# Substitutions in a minibinder against an HTH hxlR-type protein

The target was an HTH hxlR-type domain-containing protein from Bacillales.

Target sequence: MTHKKYHNPTEATLERIGGKWKTAILCLLAEQGAMRNGEILRTLSPVTQKMLTQQLKELEADGLILRTVFPEVPPKVVYELTDSGRSIRMVLDPLCEWGKRFVNTVNRDTRTGIE

Starting binder sequence: MSKEKEIRIIEKFMRGAAIEMEVIKAFLRSGKYSREERRELAKDFDLLRRGYISLARFKAAVEAQ

Backbone model:
Amino acid sequence: MTHKKYHNPTEATLERIGGKWKTAILCLLAEQGAMRNGEILRTLSPVTQKMLTQQLKELEADGLILRTVFPEVPPKVVYELTDSGRSIRMVLDPLCEWGKRFVNTVNRDTRTGIE
Amino acid sequence: MSKEKEIRIIEKFMRGAAIEMEVIKAFLRSGKYSREERRELAKDFDLLRRGYISLARFKAAVEAQ
């Protein structure tokens, strides 16, 4: 029995990383409510700022999160679930647990390696 | 959000879960991982499988609207 191997490593990497982060973001926003970009970034380390920005843009384009800009100096940007985002979140409990395991595993390895 | 757009978004999450399950199966067959690591991969696979099923049920409910 043979398994299909990825022919394009970039495609495999993007599919794996992107799916995990979208799920983790939705679950985090459901638990914490509205969050600023920096708060999400710190909570979901090791996600990069570039990856987080891309995932947030895609989630906004799909109508699952709302991006609100408050006129402060510097401007405050806040993300929260839409009604559609909450509806999908309600069926994602196993995927939310999976996303938390991913984040905890990476954080544990980073913590152990640094300390 | 339209019914058709909602279905496409659900399918996107289902495809993501399916891809991760296929990756885990490849890892488990590779022989590169310890018994403990394989147990953790199996836990991840089960969560993805249950998530896929939940999304499929939600998709069917949306289709029936």

All structures and binding effects described here were computed, and none were measured.

## Mutant 1

The substitution was F to Y at position 45, in the binder's second helix, where F45 made no steady target contact. When it was introduced, predicted binding improved, and the mutant became the best design so far. Y45 also lacked a steady partner, so the contacts did not explain the gain.

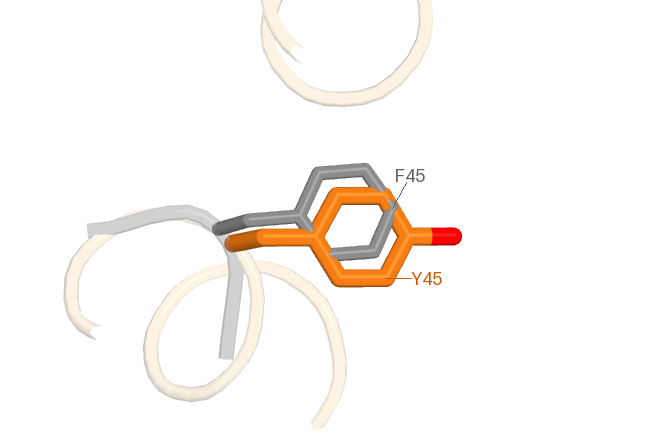
F to Y at position 45, with the old side chain gray, the new one orange and no target residue (otherwise blue) near enough to draw. Here and below, any dashes link polar atoms that lie close in one sampled model; only those that persist from model to model count as bonds in the text.

## Mutant 2

The first helix received K to A at position 5 and E to Y at position 6. K5 had touched target D62 and hydrogen-bonded to the backbone of target A61, while E6 had no steady contact. With this pair, the binder ended up with about the same predicted binding, and the mutant was set aside. A5 lost the lysine's contacts, whereas Y6 rested against target S84, S87 and I88, so the effects may have cancelled.

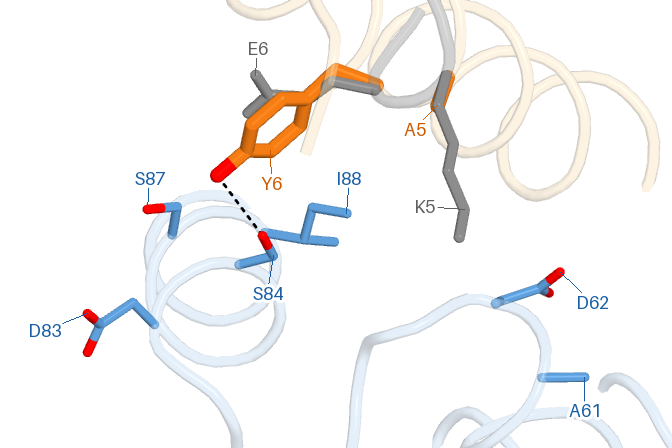
K to A at position 5 and E to Y at position 6, with target A61, D62, S84, S87 and I88.

## Mutant 3

E to Y at position 6 was paired with I to V at position 9, also in the first helix. E6 lacked a steady partner, and I9 lay against target D62 and L64. The predicted binding call was a gain, and both substitutions were carried forward.

Y6 touched target S84 and hydrogen-bonded to the target backbone at S84 and I88. V9 kept the isoleucine's contacts, and binder F13 and L55 now reached target I88. The tyrosine may have anchored the helix while the smaller valine let it settle, but neither was tested alone.

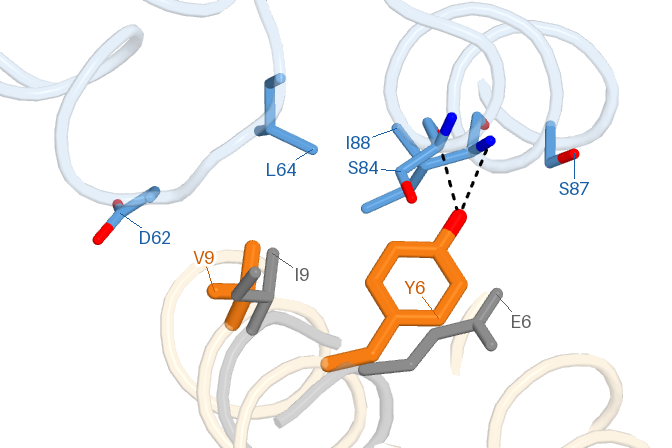
E to Y at position 6 and I to V at position 9, with target D62, L64, S84 and I88.

## Mutant 4

L to A at position 48 shortened a second-helix residue that rested on target W98. When it was introduced, predicted binding weakened sharply, and L48 was retained. The mutant could not be placed reliably on the target. Alanine was probably too small to cover the tryptophan's broad nonpolar surface.

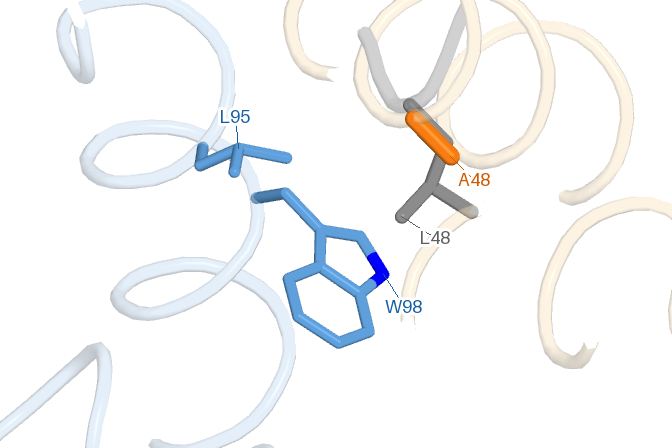
L to A at position 48, overlaid on the earlier pose, with target L95 and W98.

## Mutant 5

D to E at position 44 lengthened a second-helix residue that touched target W98 and formed a salt bridge with target R101. The binder ended up with far worse predicted binding, so D44 stayed.

E44 still touched W98 but lost the salt bridge. Binder E40 also lost its backbone hydrogen bond with R101, and binder I19 its contact with target R16. Since the charge was unchanged, the extra methylene probably misplaced the carboxylate and shifted the binder.

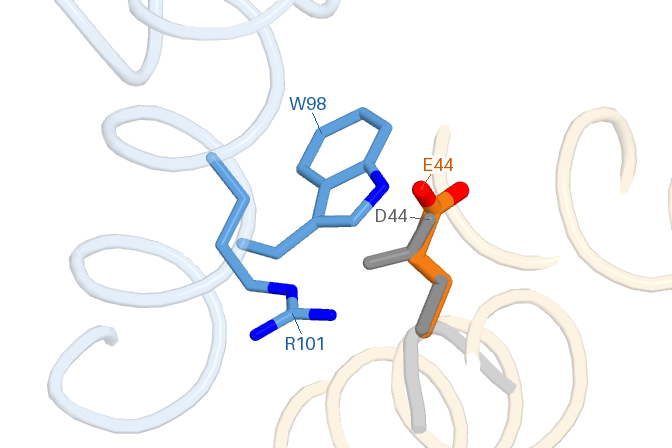
D to E at position 44, with target W98 and R101.

## Mutant 6

The second helix received L to I at position 47 and G to L at position 51. L47 lay against target P94, E97 and W98, while G51 grazed target P94 and L95. The predicted binding call was a large loss, and neither substitution was kept. No dependable bound arrangement emerged. Branching near the backbone at 47 or added bulk at 51 may have prevented a close approach to the target helix.

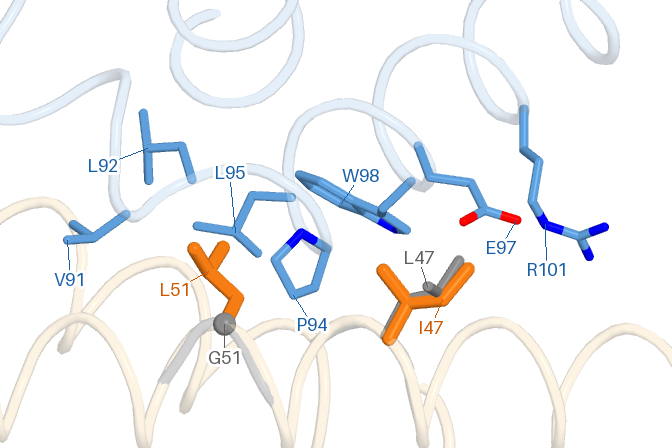
L to I at position 47 and G to L at position 51, overlaid on the earlier pose, with target P94, L95, E97 and W98.

## Mutant 7

K to I at position 43 replaced a second-helix lysine that touched target R101, bringing like charges together. When it was introduced, predicted binding stayed about the same, and K43 was retained. I43 still touched R101, suggesting that the repulsion had cost little.

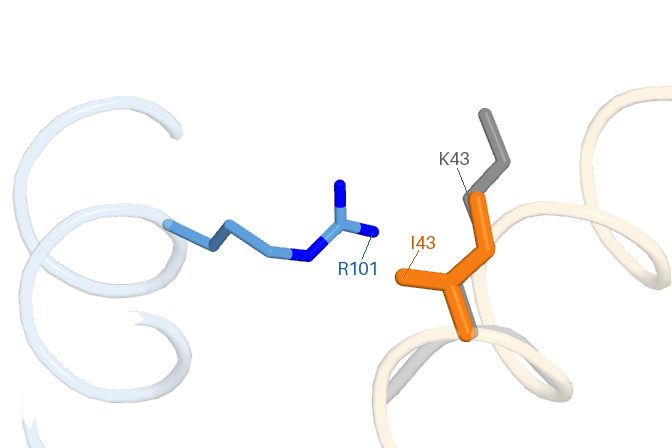
K to I at position 43, with target R101.

## Mutant 8

This mutant combined Y to F at position 6, K to E at position 12 and L to M at position 55. In the first helix, Y6 hydrogen-bonded to the target backbone and K12 formed a salt bridge with target D62. In the second, L55 touched target I88 and L92. The binder ended up with much weaker predicted binding, and the mutant was dropped.

Its position on the target was uncertain. Phenylalanine lacked the hydrogen-bonding hydroxyl, and glutamate could have repelled D62, but no single substitution could be blamed.

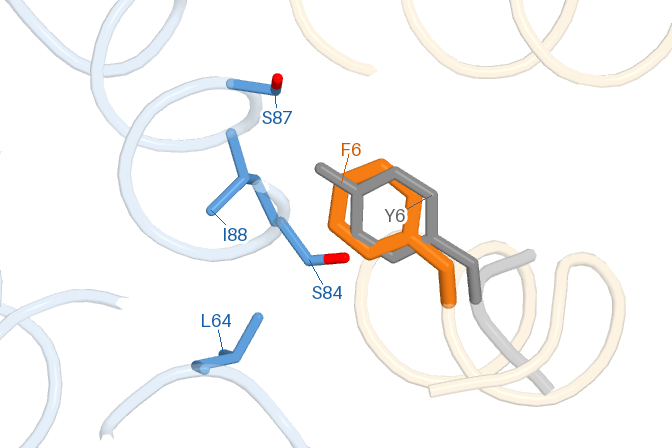
Y to F at position 6, overlaid on the earlier pose, with target L64, S84, S87 and I88.

## Mutant 9

F to W at position 13 and G to I at position 16, in the first helix, accompanied A to K at position 42, in the second. F13 touched target L26, L64 and I88, while the others had no steady contacts. The predicted binding call was a gain, and all three were carried forward.

W13 lay against target K22, T23, L26, L64 and L92, and I16 reached target G19 and W98. K42 found no steady partner. Binder K12 and E20 gained packing against target D62 and R16, respectively. The larger side chains at 13 and 16 plausibly filled unused space, although their effects were not separated.

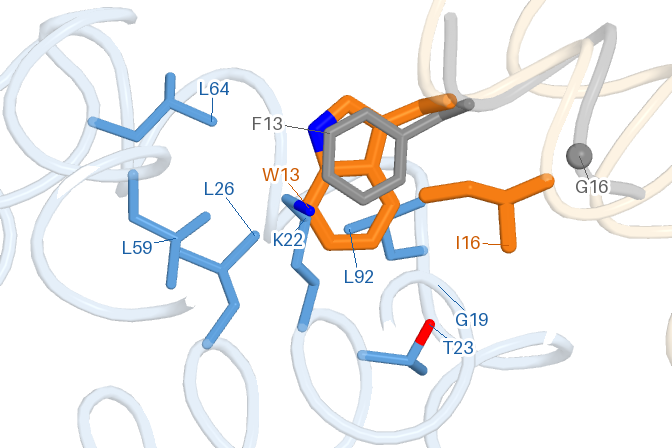
F to W at position 13 and G to I at position 16, with target G19, K22, T23, L26, L64 and L92.

## Mutant 10

The second helix received E to D at position 40 and F to M at position 58. E40 held target R101 through a salt bridge and a backbone hydrogen bond, and F58 covered target S87, I88 and V91. When both were introduced, predicted binding weakened greatly, and neither was kept.

D40 preserved only the salt bridge, while M58 kept the phenylalanine's partners. Binder I16 lost target W98, and binder I19 lost target R16. Either the shorter acid or the missing ring may have altered how the binder sat.

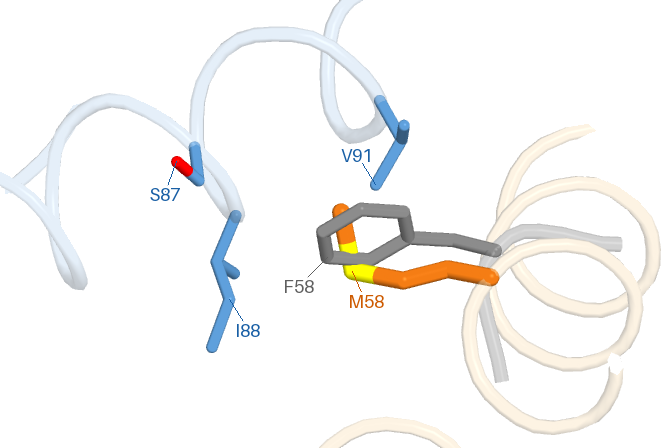
F to M at position 58, with target S87, I88 and V91.

## Mutant 11

The substitutions were K to E at position 12, L to V at position 47 and F to L at position 58. K12 paired with target D62, L47 touched target P94, E97 and W98, and F58 covered target S87, I88 and V91. The binder ended up with far worse predicted binding, leaving the best design so far unchanged. The complex could not be modelled with confidence. Charge reversal beside D62, reduced nonpolar packing, or both could have been responsible.

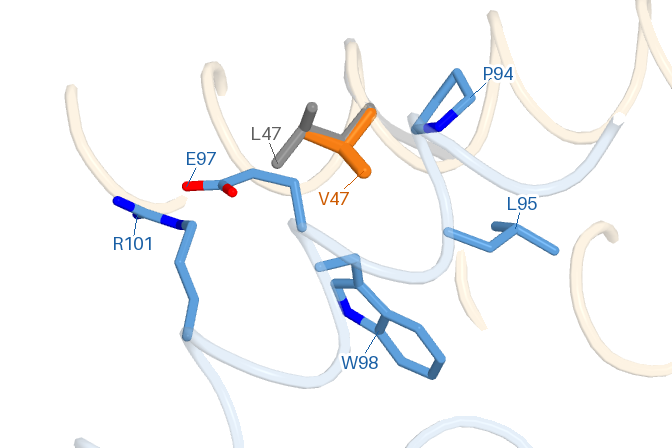
L to V at position 47, overlaid on the earlier pose, with target P94, E97 and W98.

## Mutant 12

K to M at position 5 accompanied two second-helix substitutions, G to A at position 51 and Y to F at position 52. K5 contacted target A61 and D62, G51 grazed target P94 and L95, and Y52 had no steady partner. The predicted binding call was a large loss, and the mutant was dropped.

M5 kept D62 but lost the hydrogen bond to A61, while binder A51 and W13 both rested on target L95. These contacts did not readily explain the loss. Crowding at 51 was one possibility, consistent with mutant 6.

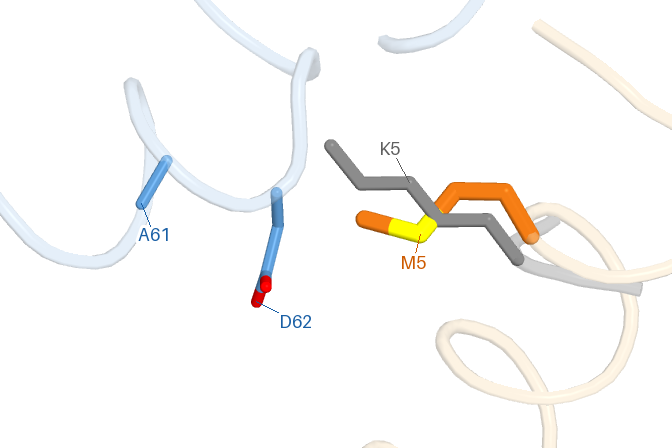
K to M at position 5, with target A61 and D62.

## Mutant 13

This mutant combined K to A at position 5, A to P at position 17 and S to A at position 54. In the first helix, K5 contacted target A61 and D62, and A17 brushed target L95. In the second, S54 touched target V91. When these were introduced, predicted binding improved, and all three were carried forward.

A5 made no steady contact, P17 settled against L95, and A54 stayed on V91. Proline often disrupts helices, but its ring may have fitted the leucine, and alanine may have suited the nonpolar valine better than serine did. None of the substitutions was tested alone.

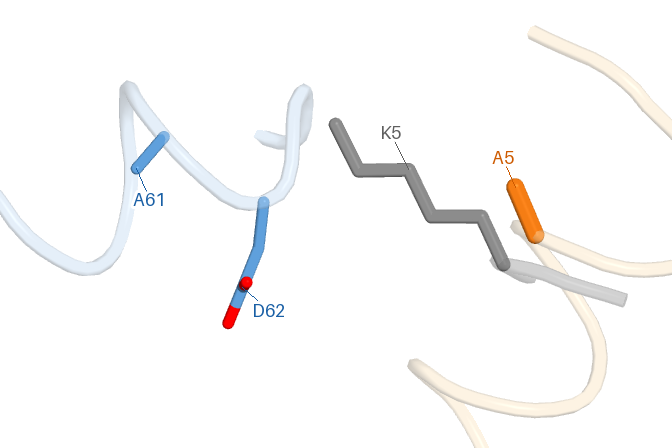
K to A at position 5, with target A61 and D62.

## Mutant 14

K to Y at position 12 replaced the first-helix lysine that lay against target D62 and formed a salt bridge with it. The binder ended up with much worse predicted binding, so K12 stayed. No reliable placement was found. Losing the positive charge beside D62 was a likely cause, in keeping with both mutants that carried glutamate here.

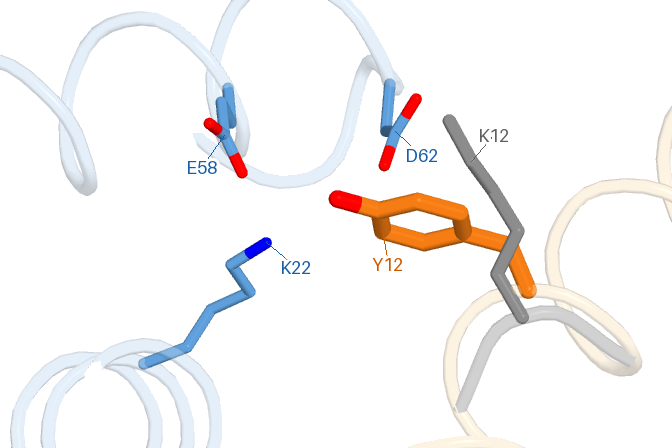
K to Y at position 12, overlaid on the earlier pose, with target K22, E58 and D62.

## Mutant 15

E to N at position 40 replaced the second-helix acid that engaged target R101. The predicted binding call was essentially no change, and E40 was retained. N40 lost the salt bridge but kept the backbone hydrogen bond, the reverse of D40 in mutant 10. The charge therefore appeared dispensable, and the hydrogen bond may have mattered more.

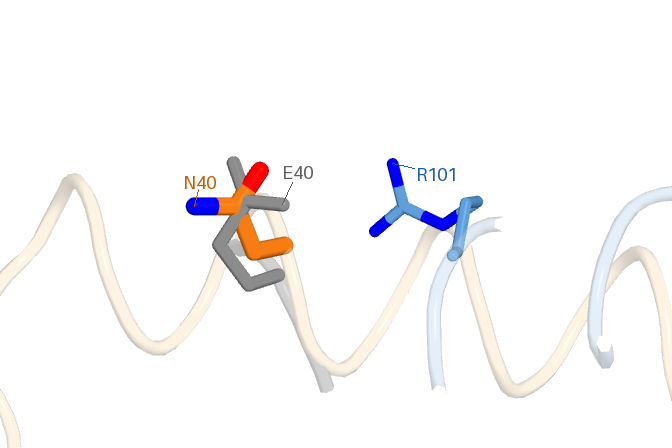
E to N at position 40, with target R101.

## Mutant 16

The second helix received D to E at position 44, L to I at position 48 and F to W at position 58. D44 and L48 touched target W98, D44 also paired with target R101, and F58 covered target S87, I88 and V91. When these were introduced, predicted binding weakened sharply, and none was kept. The bound geometry was unresolved. Glutamate at 44 could have sufficed, as in mutant 5, leaving the other effects unknown.

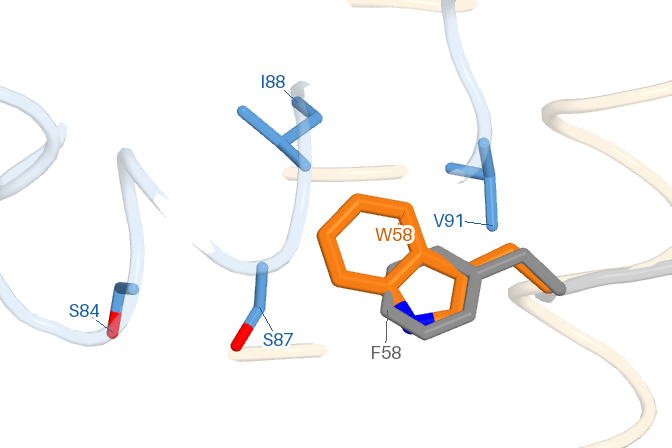
F to W at position 58, with target S84, S87, I88 and V91.

## Final design and what the predictions favored

Mutant 13 was the best overall, with far better predicted binding than the starting binder. Its accumulated substitutions gave Y6, V9, W13, I16, K42 and Y45, together with the newly added A5, P17 and A54.

Final binder sequence: MSKEAYIRVIEKWMRIPAIEMEVIKAFLRSGKYSREERRELKKDYDLLRRGYIALARFKAAVEAQ

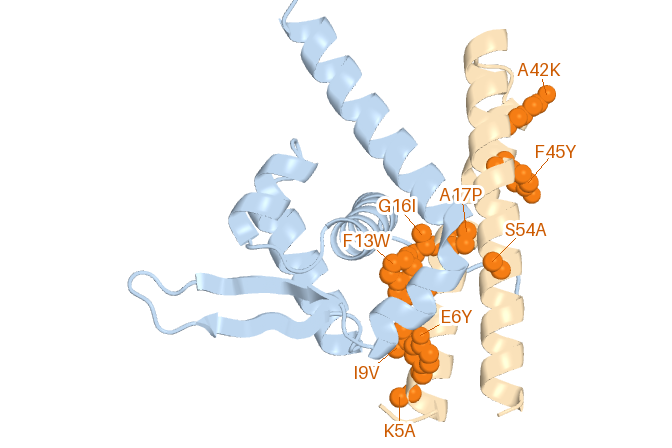
The final complex, with the target pale blue, the binder pale orange and side chains that differ from the start as orange spheres.

The predictions favored broad nonpolar packing from both binder helices. In the first, this meant a large aromatic at 13 against target L26, L64, I88 and L92, isoleucine at 16 against target G19 and W98, and compact residues at 9 and 17. In the second, it meant leucines at 47 and 48 around target W98, with A54, L55 and F58 over the patch formed by target I88, V91 and L92. The favored polar anchors were tyrosine at 6 for the target backbone, lysine at 12 for target D62, and the short aspartate at 44 for target R101. Charge at binder positions 40 and 43 appeared to matter little.

The clearest changes to avoid, each predicted to be very costly alone, were shrinking L48 to alanine, lengthening D44 to glutamate and replacing K12 with tyrosine. Enlarging G51, placing an acid at 12 and replacing L47 or F58 were also disfavored, but only in combinations, so those cautions were less certain.